User: The target is a bacterial acylphosphatase: MRVYFKASGRVQGVGFRWFVRDSALELKLSGWVRNLPGGDVEGEAQGPADKLERLLAEIKGGHDWARVTGLAQHEVPETRTGGDNFEIK

The starting minibinder is: QSAENRRLRKELEKEFKKFRKQMRKLFRALKAKASSSESQKALAAFEKYYFKTSREFERAIERLASQ

This is the structural model for those sequences.
């Protein structure tokens, strides 16, 4: 399963992308995360549905300084994965 | 050279995470002490500048591994 997500709020300049990468790697998910010019953070993650649900929960509320006020998400087509690769773009 | 840069990136990320924790504590303490509208506005401006600068440091650290 692969999901697109976009987090809104205080999500840039607090180490949020590093947190998302570390969380995804711990869950053995592949994908990517990046800052958007408007202040949001977006990404994609691929792996088992239960691990993806855990990642999205960490994105929503697991970071100590970020304040996620909105989280958009939807399923996207899977891609060929490199296994454990999760990039900061 | 590229292996050295990945090691340096990991060390800088580790130290910058520690620095961010201290900065978070500082802003929380100062906000708890700021009672006037003027003080609250000055702290908000400082925090906004910190987030901007912190984004630049994050990007610089990330670039160490991109070569």
């Amino acid at each position: 399963m692969r999901v697109y997500f976009k987090a809104s709020g205080r999500v840039q300049g607090v180490g949020f992308r590093w947190f998302v990468r570390d969380s995804a790697l711990e869950l053995k998910l592949s994908g990517w995360v990046r800052n958007l010019p408007g202040g949001d953070v977006e990404g994609e993650a691929q792996g088992p549905a239960d691990k993806l649900e855990r990642l999205l929960a960490e994105i929503k509320g697991g970071h100590d300084w970020a304040r996620v006020t909105g989280l958009a998400q939807h399923e996207v087509p899977e891609t060929r994965t490199g296994g454990d690769n999760f990039e900061i773009k | 050279q590229s292996a050295e840069n990945r090691r340096l990136r990991k060390e800088l990320e580790k130290e910058f995470k520690k620095f961010r924790k201290q900065m978070r504590k500082l802003f929380r303490a100062l906000k708890a002490k700021a009672s006037s509208s003027e003080s609250q506005k000055a702290l908000a401006a400082f925090e906004k500048y910190y987030f901007k600068t912190s984004r630049e440091f994050e990007r610089a650290i990330e670039r160490l591994a991109s070569q």

All structures here are modeled, so every effect on binding is a prediction rather than a measurement.

The binder's Phe51 packs against target Arg10, Val14 and Trp65. True or false: Phe51Glu is predicted to favor binding.

Reply: False; it would strongly disfavor binding. No reliable pose emerges, probably because a charged carboxylate suits the nonpolar Val14 and Trp65 poorly.

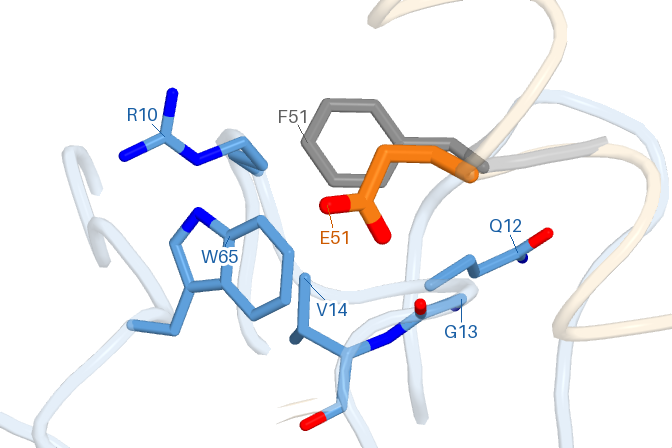
Phe51Glu overlaid on the parent's pose near target Arg10, Val14 and Trp65, with the old side chain gray, the new one orange and target residues blue. Each close-up shows one of several predicted models, with close polar atoms joined by dashes; a bond that most other predictions lack is treated as absent in the text.

User: Lys17 touches target Trp18, pairs with Asp22 and lies near the like-charged Arg21, while Tyr50 rests on Trp65. Is Lys17Ile + Tyr50Met a tighter or looser predicted binder than the parent?

Reply: Much looser, with no dependable placement. Losing either the salt bridge or the aromatic ring could be responsible.

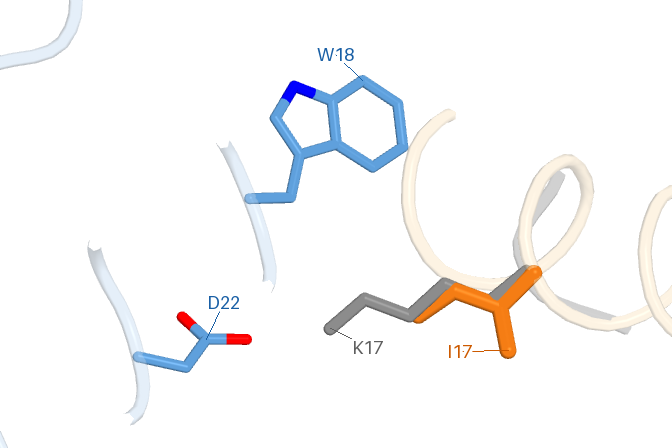
Lys17Ile overlaid on the parent's pose, beside target Trp18 and Asp22.

User: Phe16 lies against target Trp18 and Met23 against Trp65. Glu62 pairs with Arg17, hydrogen-bonds to Trp18 and touches Ile88. Is Phe16Leu + Met23Ala + Glu62Met predicted to harm or help the complex?

Reply: To harm it badly, leaving the pose uncertain. Methionine cannot replace Glu62's charge, but the mutations' effects are inseparable here.

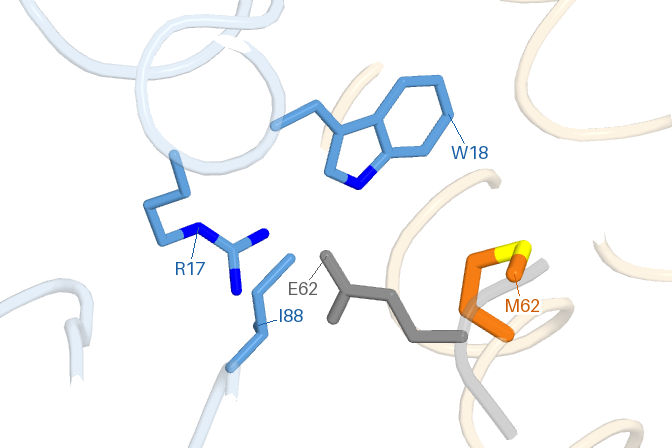
Glu62Met overlaid on the parent's pose, near target Arg17, Trp18 and Ile88.

User: Glu58 contacts target Gly13 and Trp18, hydrogen-bonds to Gly15's backbone and pairs with Arg17. True or false: Glu58Tyr should favor binding.

Reply: False; predicted binding falls sharply, and no convincing pose remains. A backbone amide beside an arginine likely calls for a compact, negative group, which tyrosine lacks.

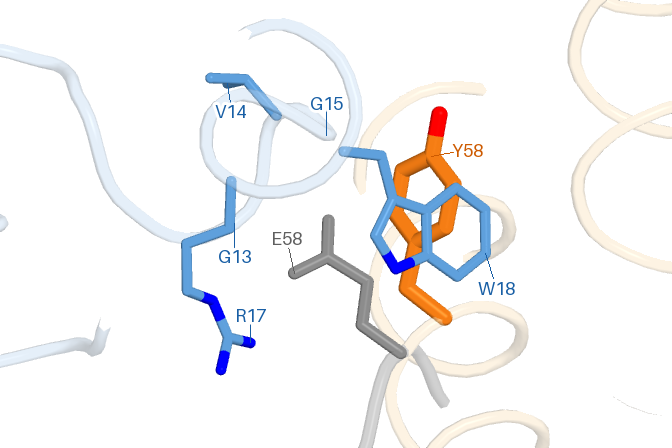
Glu58Tyr with target Gly13, Val14, Gly15, Arg17 and Trp18.

User: Glu13 touches target Trp18 and pairs with Arg21, and Phe27 packs on Trp65. Is Glu13Asp + Phe27His expected to bind more tightly or loosely?

Reply: More tightly, and it becomes the parent. Asp13 keeps the salt bridge and hydrogen-bonds to Trp18, while His27 stays on Trp65 and hydrogen-bonds to Asp64. Binder Arg20 also takes over from Lys17 in pairing with target Asp22. The added polar bonds plausibly help, though neither mutation can be credited alone.

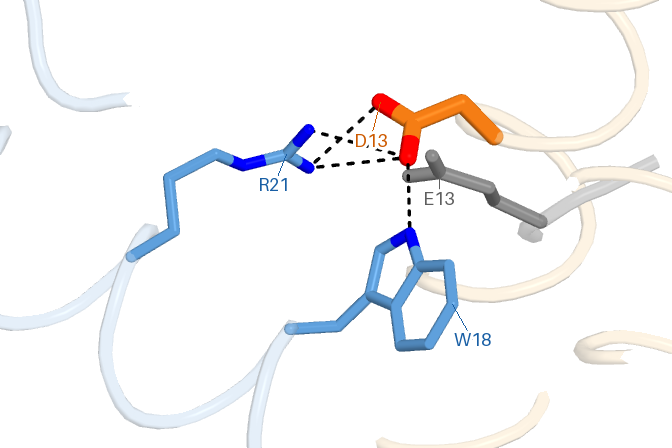
Glu13Asp beside target Trp18 and Arg21.

User: Arg28 now pairs with target Asp64. Tyr50 hydrogen-bonds to Val14's backbone and nestles against Val14, His63 and Trp65. Is Arg28Ala + Tyr50His harmful or helpful in the model?

Reply: Very harmful. Ala28 has no lasting contact, and His50 reaches only Trp65, with packing and a hydrogen bond. The lost salt bridge and the shorter ring may both contribute.

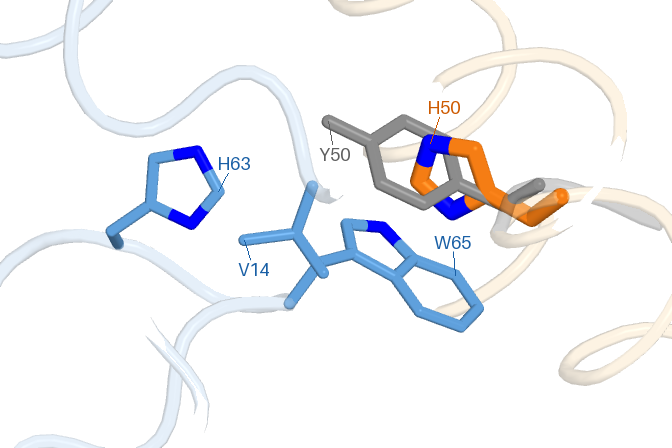
Tyr50His with target Val14, His63 and Trp65.

User: Met23 only grazes target Trp65. True or false: Met23Val is predicted to improve binding.

Reply: False; it would weaken it. Val23 does pack against Trp65, so the contacts don't explain the drop. Valine's poor fit to helices is one possibility.

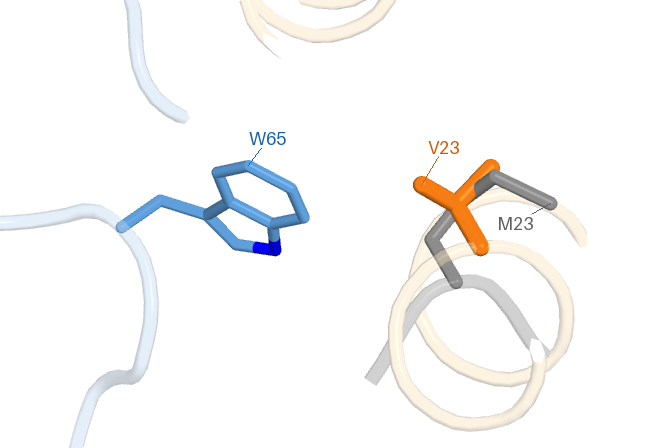
Met23Val next to target Trp65.

User: Arg24 leans on target Asp64, and Glu62 pairs with Arg17. Is Arg24Leu + Glu62Lys predicted to be tighter or looser?

Reply: Far looser. Leu24 still touches Asp64, but Lys62 finds no stable partner. Reversing the charge opposite Arg17 is a likely cause, though the leucine also removes a positive charge near Asp64.

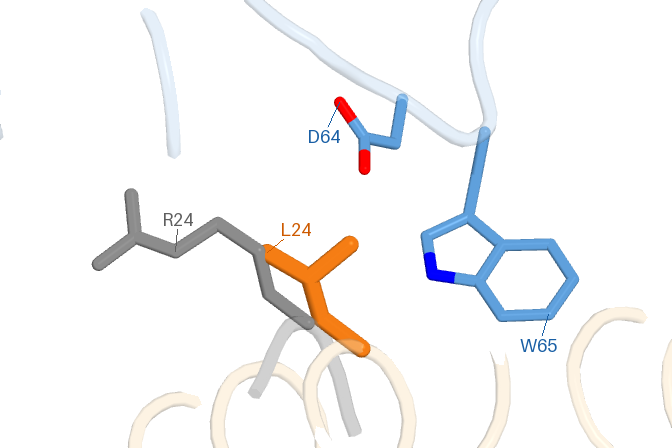
Arg24Leu near target Asp64 and Trp65.

User: Arg20 packs on target Trp18 and pairs with Asp22, while Arg24 touches Asp64. Should Arg20Trp + Arg24Tyr harm or help the complex?

Reply: It is predicted to do severe harm, with no trustworthy pose. Bulky neutral rings probably suit these acidic neighbors less well than flexible, positive arginines.

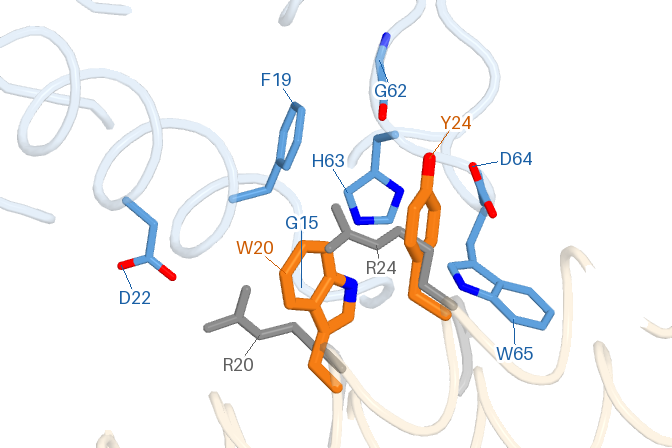
Arg20Trp + Arg24Tyr overlaid on the parent's pose, near target Phe19, Asp22, Asp64 and Trp65.

User: Glu47 touches target Trp65. Glu58 contacts Gly13 and Trp18, hydrogen-bonds to the Val14 and Gly15 backbone, and pairs with Arg17. True or false: Glu47Ile + Glu58Gln would favor binding in the model.

Reply: False; it would greatly disfavor it, and the binder has no clear placement. Glutamine keeps glutamate's shape without its charge, suggesting the charge at 58 matters, although Ile47 may share the blame.

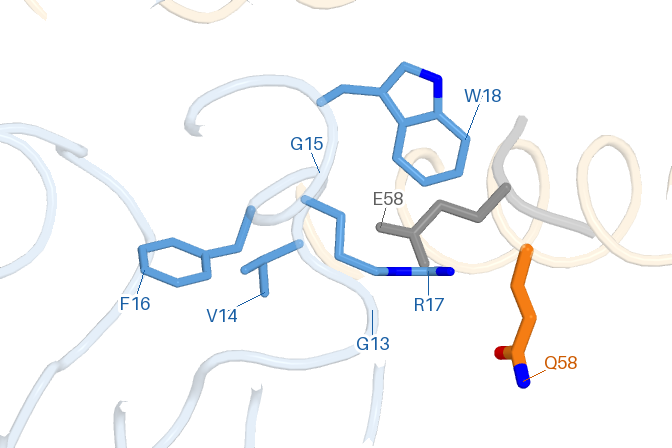
Glu58Gln overlaid on the parent's pose, beside target Gly13 through Trp18.

User: Phe51 still packs against target Arg10, Val14 and Trp65. Is Phe51Ile a tighter or looser predicted binder?

Reply: Tighter, so it is the new parent. Ile51 merely brushes Arg10, Gly13 and Val14, while binder His27 gains packing on target Asp64 and Arg24 loses it. These contacts don't readily explain the gain, but the phenyl ring appears dispensable.

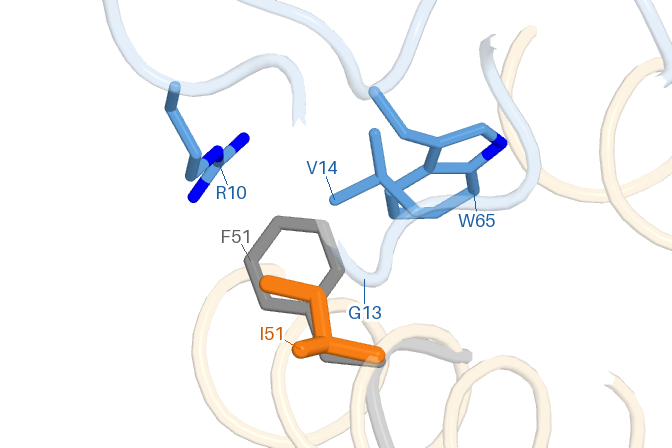
Phe51Ile with target Arg10, Gly13, Val14 and Trp65.

User: Arg20 contacts target Trp18 and Asp22, Ile51 skims Arg10, Gly13 and Val14, and Arg55 rests on Gly13. Is Arg20His + Ile51His + Arg55Trp predicted to be harmful or helpful?

Reply: Very harmful; no credible pose is found. A shorter, mostly neutral His20 probably cannot sustain the salt bridge to Asp22, but the other mutations may also hurt.

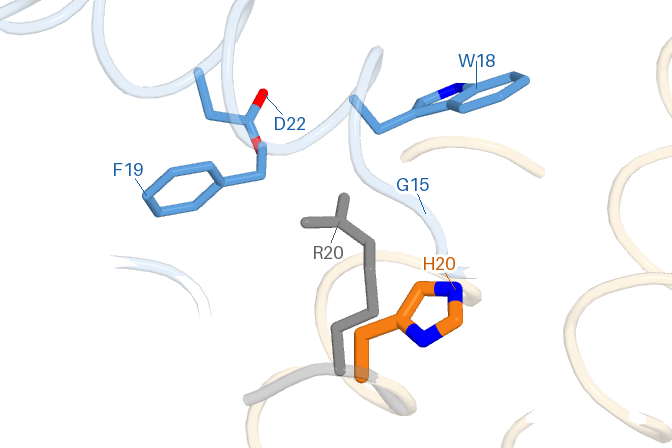
Arg20His overlaid on the parent's pose, near target Gly15, Trp18, Phe19 and Asp22.

User: Met23 grazes target Trp65, Ile51 lightly meets Arg10, Gly13 and Val14, and Arg55 contacts Gly13. True or false: Met23Ala + Ile51Tyr + Arg55Ala should favor binding.

Reply: False; predicted binding weakens. Tyr51 packs against Arg10, Val14 and Trp65 and hydrogen-bonds to Trp65's backbone, while Ala23 just reaches Trp65 and Ala55 just reaches Gly13. Binder His27 loses its hold on target Asp64, and Glu47 its salt bridge to Arg10, which may outweigh the gains.

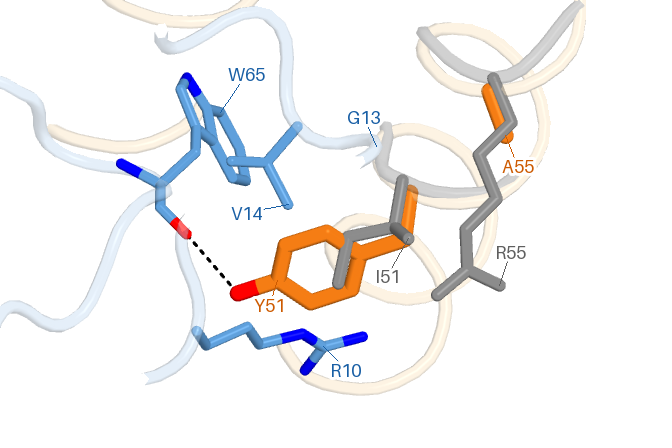
Ile51Tyr + Arg55Ala near target Arg10, Gly13, Val14 and Trp65.

User: Lys17 touches target Asp22, Met23 grazes Trp65, and Glu47 pairs with Arg10 and lies on Trp65. Is Lys17His + Met23Ala + Glu47Asn expected to be tighter or looser?

Reply: Tighter, and all three mutations carry forward. His17 hydrogen-bonds to Asp22, Ala23 packs against Trp65, and Asn47 gives up the salt bridge but both touches and hydrogen-bonds to Trp65. Shorter side chains may fit more snugly, though their individual shares are unknown.

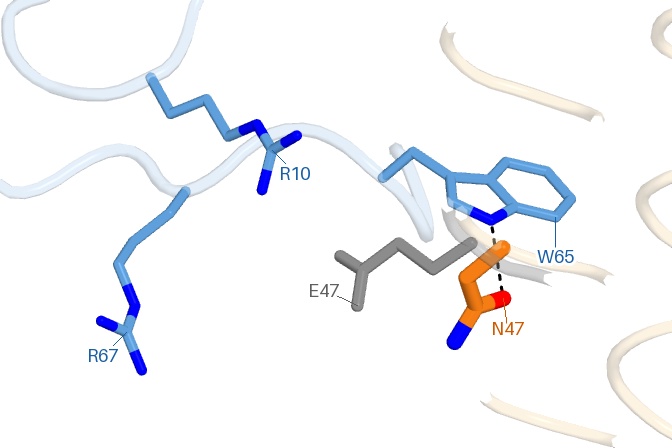
Glu47Asn with target Arg10, Trp65 and Arg67.

User: Asp13 pairs with target Arg21 and Arg28 with Asp64, while Arg55 hardly touches Gly13. Is Asp13His + Arg28Gln + Arg55Phe harmful or helpful in the model?

Reply: Harmful. His13 packs on and hydrogen-bonds to Trp18, Gln28 only brushes Asp64, and Phe55 makes a backbone hydrogen bond with Gly13. These apparently fail to offset the lost salt bridges and the loss of binder His17's bond to target Asp22.

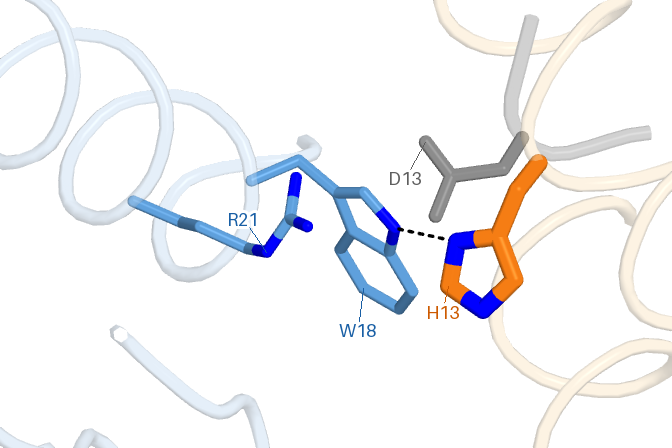
Asp13His beside target Trp18 and Arg21.

User: Ile51 lightly touches target Arg10, Gly13 and Val14. True or false: Ile51Tyr alone is predicted to favor binding.

Reply: False; binding would be about the same, so the parent stays. Tyr51 hydrogen-bonds to Arg10 and packs against Val14 and Trp65 without evident benefit. With Ala23 and Tyr51 both tolerated here, Arg55Ala becomes a suspect in their earlier combination, although the parent has since changed.

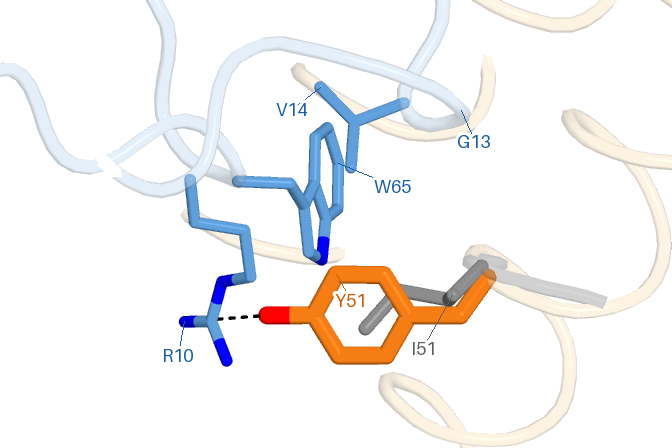
Ile51Tyr with target Arg10, Gly13, Val14 and Trp65.

User: Which design is best overall?

Reply: The one carrying Glu13Asp + Lys17His + Met23Ala + Phe27His + Glu47Asn + Phe51Ile, predicted to bind far better than the start: QSAENRRLRKELDKEFHKFRKQARKLHRALKAKASSSESQKALAAFNKYYIKTSREFERAIERLASQ

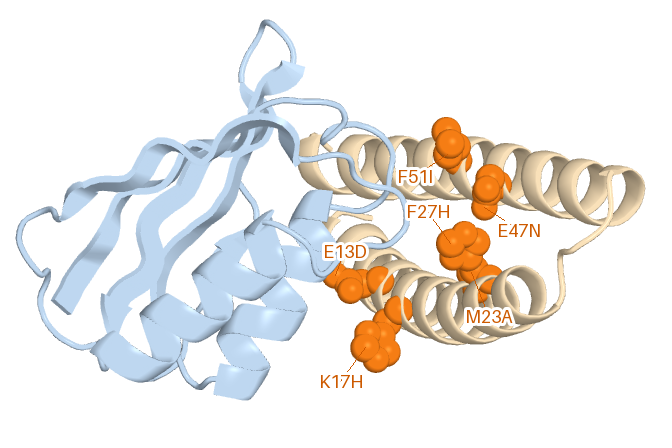
The whole final complex, with the target pale blue, the binder pale orange and side chains that differ from the start as orange spheres.

User: What does this target want from a binder?

Reply: The predictions favor matched charges around two tryptophans. On the binder's second helix, Glu58 meets target Arg17 and the Val14 and Gly15 backbone, and Glu62 also pairs with Arg17. On the first, Asp13 faces target Arg21, Arg20 faces Asp22 and Arg28 faces Asp64, with His17 and His27 hydrogen-bonding to those same aspartates.

Target Trp18 is covered by the binder's Phe16, Arg20 and Ile61. Target Trp65 takes a small Ala23, a hydrogen-bonding Asn47 and the rings of His27, Phe46 and Tyr50, the last also reaching Val14's backbone. At binder position 51, isoleucine or tyrosine serves about equally.

The predictions argue against glutamate at 51, valine at 23 and tyrosine at 58. They also discourage removing the charges at 20, 28, 58 and 62 or replacing Tyr50, though that evidence comes mostly from combined mutations.